The surface we are looking at belongs to a DUF2288 family protein from Methylococcales. It is a patch where helices, strands and loops meet, mixing hydrophobic side chains with acidic and polar ones, and the binder covering it was a nanobody.

Here is the target: MSTPQQNNPIELEKINQETAKIKWSELQRFFAAGQAIFIASNLDLICTAQHMAADNNVFLEEAIANNTIHPVTDEQAKEWLANDISTWTVVVKPWLLVQPITPKPD

And here is the starting nanobody: EVKLVESGGGLVQPGGSLRLSCAASGSTLASYKVGWYRQTPGKQRDLVADISVGGTINYGDSVKGRFTISRDNTKNTVYLQMNSLKPEDTAVYYCYGRLFSAPPYWGQGTQVTVSS

Predicted starting complex, target first:
């Protein structure tokens, strides 16, 4: 839909490549630091990243109230690790946005 | 949603020390910018201290060097160590937490009174 990426020279270039498919097991340091943010499947990941980068507080307030955006919970993290779940990821510094890849109810 | 509960306030003599705690439930504080504001009667809330998610700490000018903010993610708690307290530090101290640029969540406040 739009262009959510930021252009920090080294770290953002390395991290803020397009949407990446990454196993949850490889993201534990971001989860431990509170940087892993769950994005529900009904949201467009790239559009959401743009809203966060733009500090769109109306969008964020609604998404938090709807529970479609929140820090990955301990329960989610345990489940995803046990099931070897992969995620779609996008970096919006200092955040790592993660959408789990199937199965999910809609 | 995160719920914040302050504790540790009370009456203390000038030059004394006090440690405030803010316990969070409902979400991990590690993902929040967290901190403390204080308010005296008839005045606006003033920043005391906060910690960003990335670890950057800011202090209000009047408390710099005397107060130390820290967080313990294993206890989901943020602390304010207040040393060398002065009567001017008398206020209601509010914990706050902010997720991204969303409106902040506030605790209900804890009274700190510095008096002889």
């Amino acid at each position: 839909m739009s262009t959510p990426q930021q252009n920090n020279p080294i770290e953002l270039e390395k991290i803020n490549q397009e949407t990446a498919k990454i196993k949850w097991s490889e993201l534990q340091r971001f989860f431990a630091a509170g940087q892993a943010i769950f994005i529900a499947s009904n949201l467009d990941l790239i559009c959401t990243a743009q809203h966060m980068a733009a500090d769109n507080n109306v969008f964020l307030e609604e998404a938090i109230a709807n529970n479609t955006i929140h820090p990955v919970t301990d329960e989610q993290a345990k489940e995803w690790l046990a099931n070897d779940i992969s995620t779609w990821t996008v970096v919006v510094k200092p955040w790592l946005l993660v959408q789990p890849i199937t199965p999910k109810p809609d | 949603e995160v719920k914040l509960v302050e504790s540790g306030g009370g009456l203390v003599q000038p030059g004394g020390s006090l440690r405030l705690s803010c316990a969070a439930s409902g979400s991990t504080l590690a993902s929040y910018k967290v901190g403390w504001y204080r308010q005296t009667p008839g005045k606006q809330r003033d920043l005391v201290a906060d910690i960003s998610v990335g670890g950057t700490i800011n202090y209000g000018d009047s408390v710099k060097g005397r107060f130390t903010i820290s967080r313990d993610n294993t206890k989901n708690t943020v602390y304010l160590q207040m040393n060398s307290l002065k009567p001017e530090d008398t206020a209601v101290y509010y914990c706050y937490g902010r997720l991204f640029s969303a409106p902040p969540y506030w605790g209900q406040g804890t009274q700190v009174t510095v008096s002889s």

Nothing was measured at the bench: every structure and every effect on binding was computed. Numbering runs sequentially along each chain, with no antibody scheme.

At the outset, the binder's CDR1 used S31 to hydrogen-bond to the backbone of target G34 and rest against target P71. In CDR2, V53 met target W95. In CDR3, F100 sat among the target's I37, M52, L60, I64, I69 and W95, while L99 touched target I64 and P71, S101 target D55, and P103 target E61. Each step mutated the best binder so far, which I'll call the working design.

## Step 1: A30R

Owing to A30R in CDR1, the modelled complex strengthened. Alanine had only grazed the target's A33 and G34. Arginine lay against G34, hydrogen-bonded to the backbone of target F31 and formed a salt bridge with target D74. Its length and positive charge probably suited this acidic spot, and R30 was carried forward.

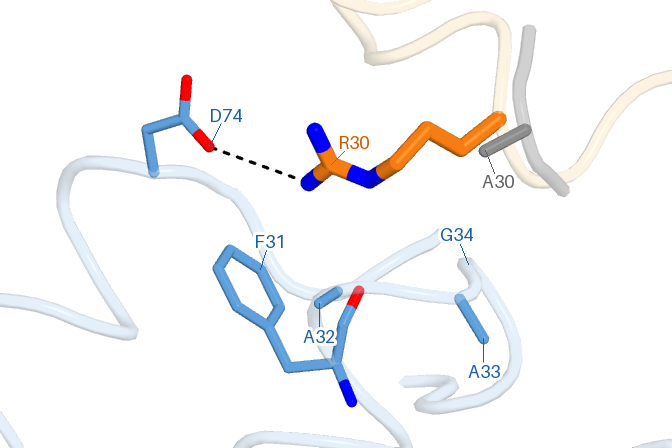
A30R is shown near target F31, G34 and D74, with the old side chain gray, the new one orange and target residues blue. Dashes in these pictures mark polar contacts in a single prediction; a bond that most other predictions lack is treated as absent in the text.

## Step 2: S101R

When S101R was applied to CDR3, predicted binding went down. In the working design, serine hydrogen-bonded to the target's D55 and N57. The arginine variant could not be placed reliably, so we can only infer that a nearby acid was not enough to make a long cation fit. Serine stayed.

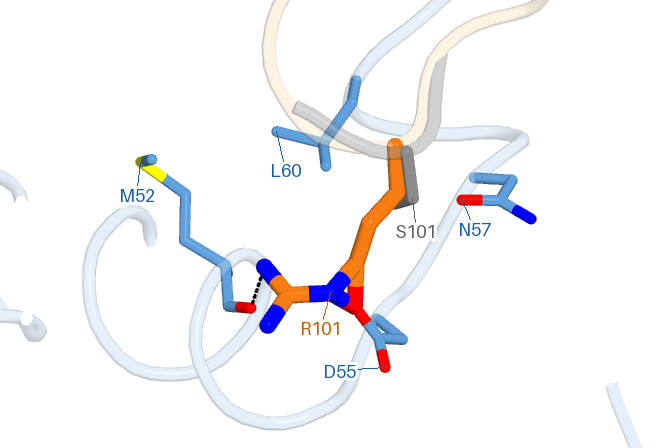
S101R is shown with target M52, D55, N57 and L60.

## Step 3: F100Y

Computed binding by the F100Y variant trailed far behind that of the working design. Phenylalanine had occupied the target's hydrophobic cluster around I37, M52 and W95, and tyrosine gave no trustworthy pose. It adds just a hydroxyl, but burying one without a partner is costly, which may explain the drop.

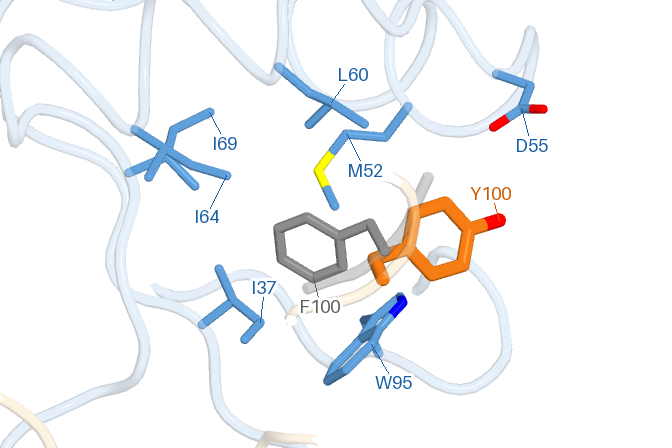
F100Y is shown among target I37, M52, L60, I64, I69 and W95.

## Step 4: S101F

After S101F, the binder was predicted to hold the target more loosely than the working design did. Its placement was uncertain, but a phenyl ring cannot replace serine's hydroxyl as a partner for target D55 and N57. Two very different large residues had now fared worse here, suggesting limited room.

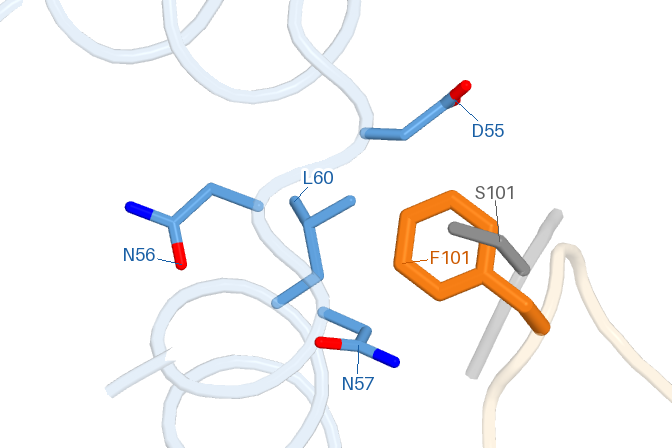
S101F is shown beside target D55, N56, N57 and L60.

## Step 5: R30Y and Y32R

For R30Y with Y32R, both in CDR1, the affinity prediction was a steep decline. R30 had paired with target D74, while Y32 only brushed target P71. Losing the salt bridge is a plausible cause, but with two mutations and no dependable structure, neither can be singled out.

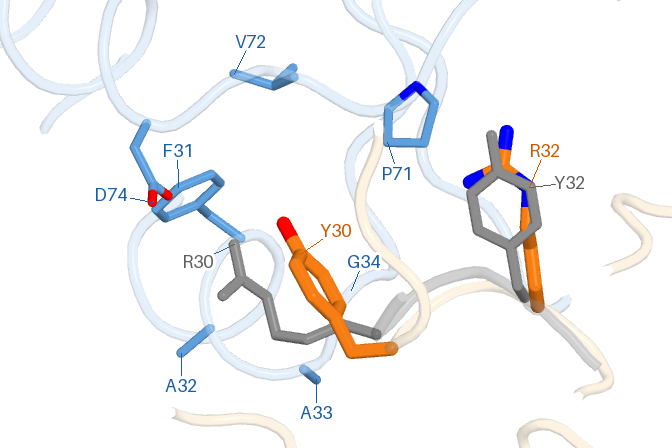
R30Y and Y32R are laid onto the earlier design's pose, near target F31, G34, P71 and D74.

## Step 6: T28N and A102L

Owing to T28N and A102L together, the computed complex strengthened greatly. In CDR1, threonine had skimmed target P71 and V72, and asparagine merely skimmed target D74. In CDR3, alanine had hardly reached the target's N57, L60 and I64, whereas leucine settled against N57 and E61.

Better packing on that helix is a tempting explanation, though neither mutation was tried alone. The gain came even as R30 lost its bond to target F31, L99 left target I64, and P103 eased off target E61. Both mutations joined the working design.

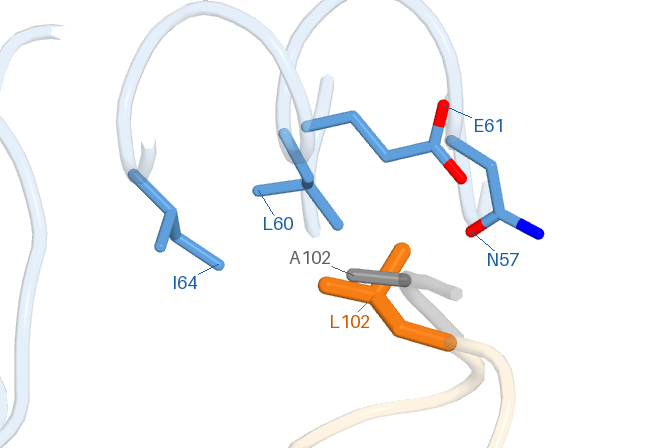
A102L is shown with target N57, L60, E61 and I64.

## Step 7: P103G

With P103G applied to CDR3, expected binding fell. Proline had made only glancing contact with target E61, and glycine made no lasting contact. Elsewhere, N28 gained a hydrogen bond to the backbone of target V72 and L102 reached target L60, so the contacts don't explain the decline. Perhaps proline's rigidity helped shape the loop.

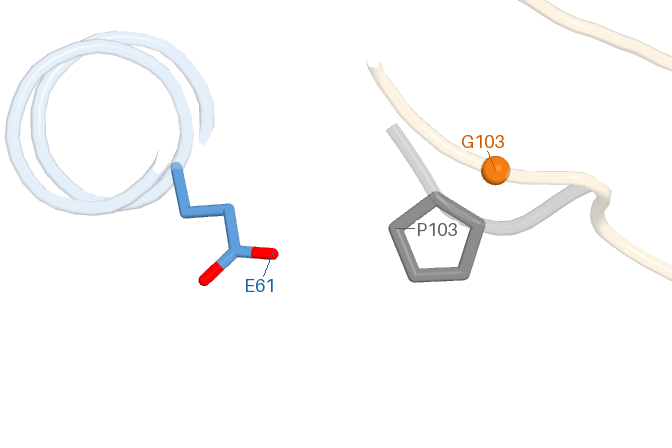
P103G is shown next to target E61.

## Step 8: S31D

Predicted binding by the S31D variant fell far short of the working design's. Aspartate still leaned on target P71, but serine's hydrogen bond to the backbone of target G34 disappeared, as did F100's contact with target L60. A carboxylate cannot donate a hydrogen bond as serine does, and its charge was probably costly to bury.

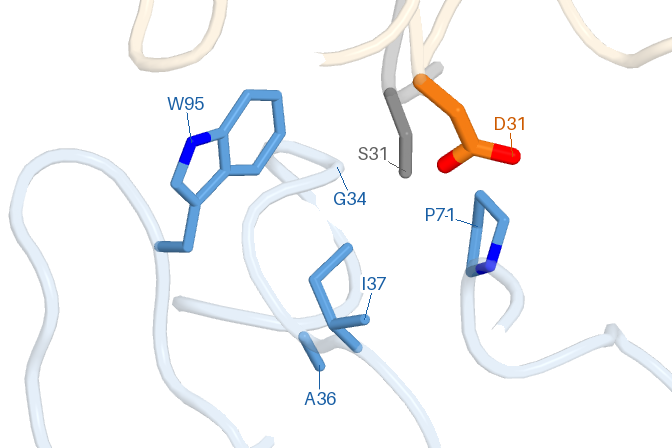
S31D is shown with target G34, P71 and W95.

## Step 9: L102F

After L102F, the binder's modelled grip was looser. Phenylalanine kept leucine's contacts with target N57 and E61 and added target L60 and I64, but the binder's F100 lost target I69. The larger ring may have disturbed its neighbour, so extra contacts at one position need not help the whole interface.

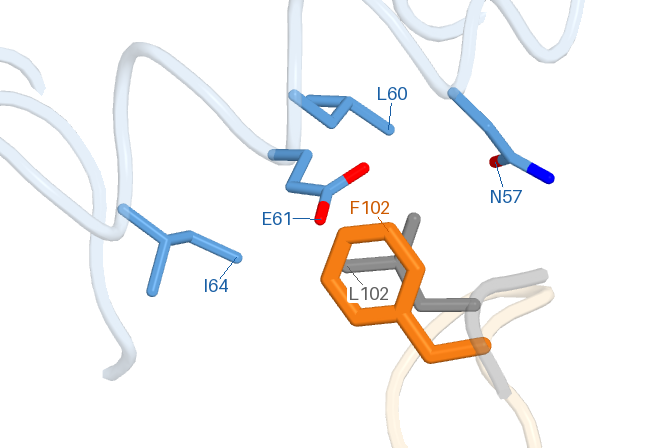
L102F is shown against target N57, L60, E61 and I64.

## Step 10: S31Y

The affinity forecast for S31Y was a large drop from the working design. Serine had fitted against the target's G34 and P71, and no convincing pose emerged with tyrosine. An aromatic ring was probably too bulky so close to the target's backbone.

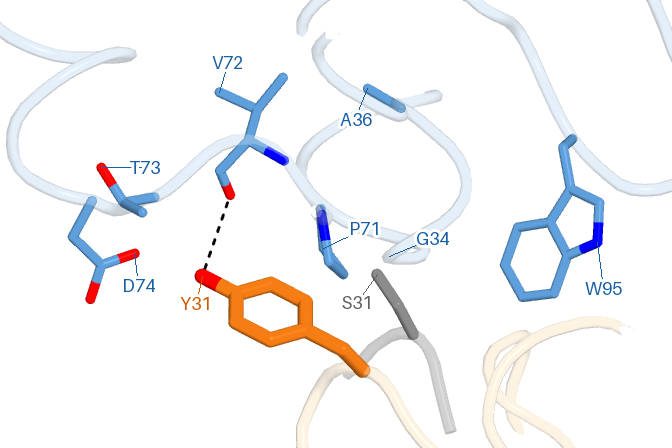
S31Y is shown near target G34, P71, D74 and W95.

## Step 11: R30G and S101N

Owing to R30G and S101N, the predicted complex weakened. Arginine had lain along target F31 through G34 and paired with target D74, while glycine scarcely touched A33 and G34. Serine had rested on target D55 and bonded to target N57, while asparagine offered just a hydrogen bond to D55. Either mutation could have contributed.

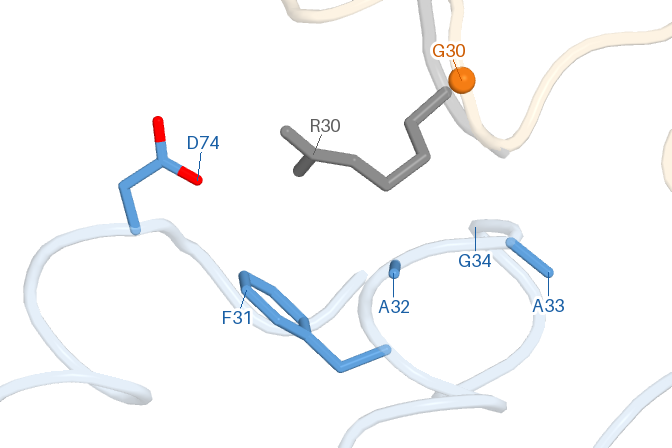
R30G is shown with target F31 through G34 and D74.

## Step 12: L99I

When L99I was applied to CDR3, computed binding went up. Leucine had rested on target P71, and isoleucine also reached target W95, although the binder's V53 lost that contact. In CDR1, N28 gained hydrogen bonds to target D74 and the backbone of target V72, and R30 gained one to the backbone of target A32. Branching closer to the main chain may have seated both loops better. I99 was kept.

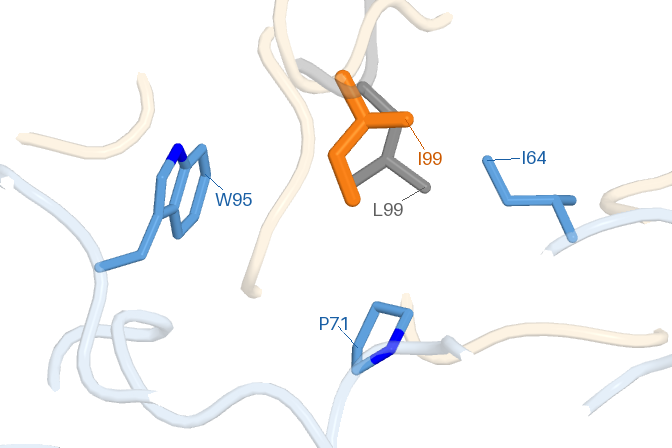
L99I is shown with target I64, P71 and W95.

## Step 13: L102H

Modelled binding by the L102H variant lagged behind the new working design. Histidine touched target E61 and I64, where leucine had touched N57 and E61. The binder's P103 regained target E61, but the backbone of S101 lost its hydrogen bond to target N57. Loosening the hold on N57 may have been the cost.

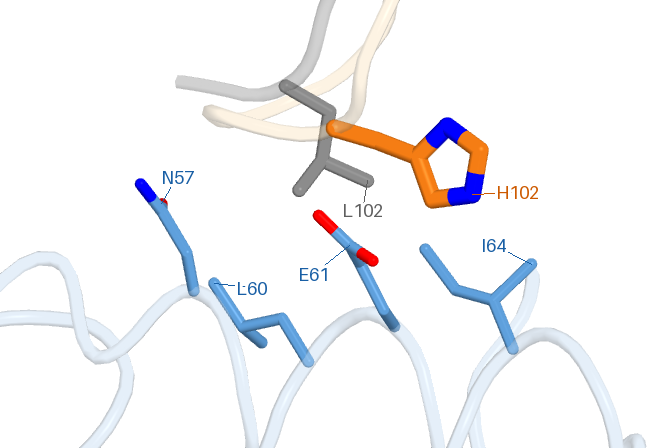
L102H is shown beside target N57, L60, E61 and I64.

## Step 14: R30I and L102S

After R30I and L102S, the binder was expected to hold on far more loosely. Isoleucine met target A33 but gave up arginine's salt bridge and backbone bond. Serine traded leucine's packing on the helix for a faint touch on target I64.

The bonds from N28 to target V72 and from the S101 backbone to target N57 also went. Renewed contacts of V53 with target W95 and P103 with target E61 apparently could not compensate, and the two mutations' shares remain unknown.

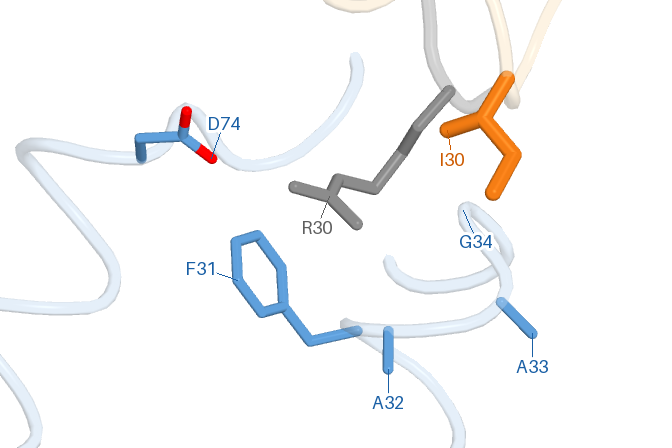
R30I is shown near target F31 through G34 and D74.

## Step 15: S31Y and F100D

For S31Y with F100D, predicted affinity declined sharply, and no reliable pose was found. S31Y, which removes the hydroxyl bonded to target G34, had already done badly alone. Putting a charge where F100 met the target's hydrophobic cluster was probably harmful too, though this step did not isolate it.

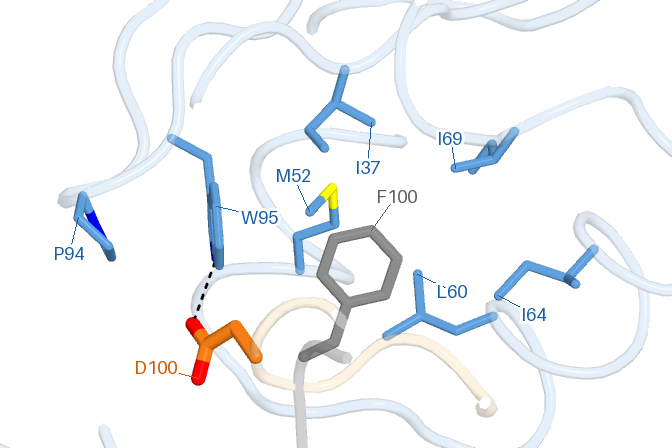
F100D is shown among target I37, M52, I64, I69 and W95.

## Step 16: Y105I

Owing to Y105I in CDR3, the modelled complex weakened. Tyrosine had only brushed target I64, and isoleucine had no stable contact. That explains little, though the ring may have supported the binder's own loop.

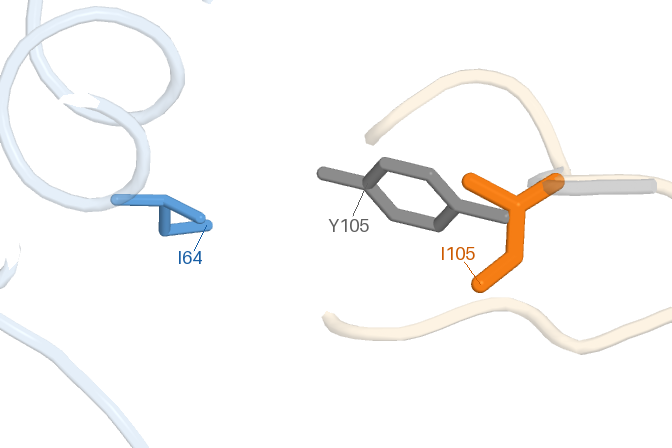
Y105I is shown with target I64.

## Step 17: S31T

With S31T applied, predicted binding went down steeply. Threonine preserved the hydrogen bond to target G34 and the contact with target P71, and added packing against target G34 and W95. But I99 lost W95, and S101 lost its packing on target D55 and its backbone bond to target N57. One extra methyl group in CDR1 seems to have unsettled CDR3.

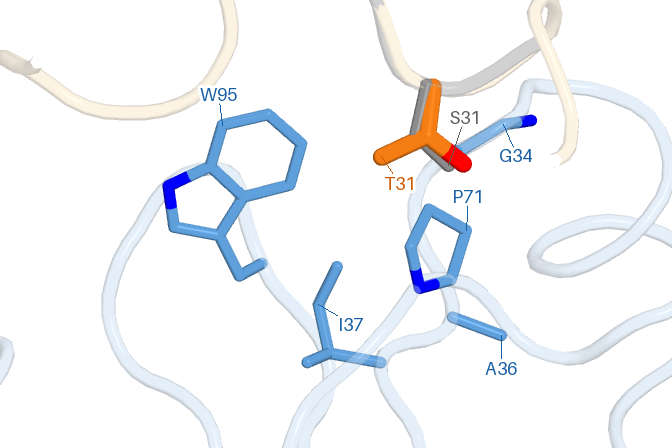
S31T is shown with target G34, A36, I37, P71 and W95.

## What the target wants

The best design carried T28N, A30R, L99I and A102L. It was predicted to bind far better than the start, with a confidently modelled interface.

Here is its sequence: EVKLVESGGGLVQPGGSLRLSCAASGSNLRSYKVGWYRQTPGKQRDLVADISVGGTINYGDSVKGRFTISRDNTKNTVYLQMNSLKPEDTAVYYCYGRIFSLPPYWGQGTQVTVSS

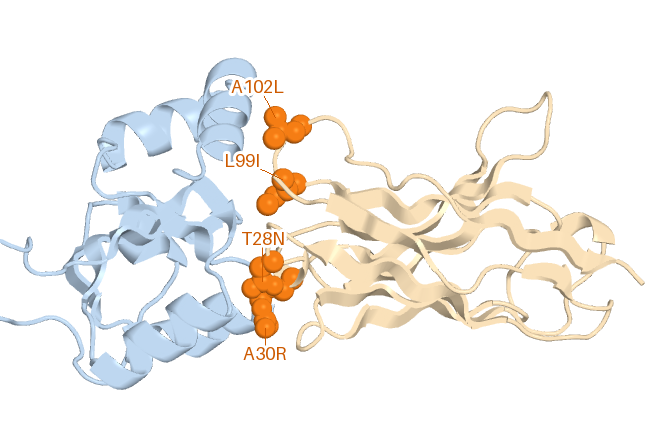
The final complex is shown with the target pale blue, the binder pale orange and the side chains changed from the start as orange spheres.

In CDR3, the predictions favor phenylalanine at 100, in the hydrophobic cluster of target I37, M52, I64, I69 and W95. Around it they prefer isoleucine at 99 against target P71 and W95, a small polar serine at 101 by target D55 and N57, and leucine at 102 on target N57 and E61.

In CDR1, they favor serine at 31 against the backbone of target G34, and a long, positive arginine at 30 reaching target D74. Asparagine at 28 added hydrogen bonds to target V72 and D74, though its own worth was never isolated.

They argue against extra bulk or charge at binder position 31, polar groups at 100, large residues at 101 and rings at 102. They also favor keeping the binder's P103 and Y105, despite how little either touched the target.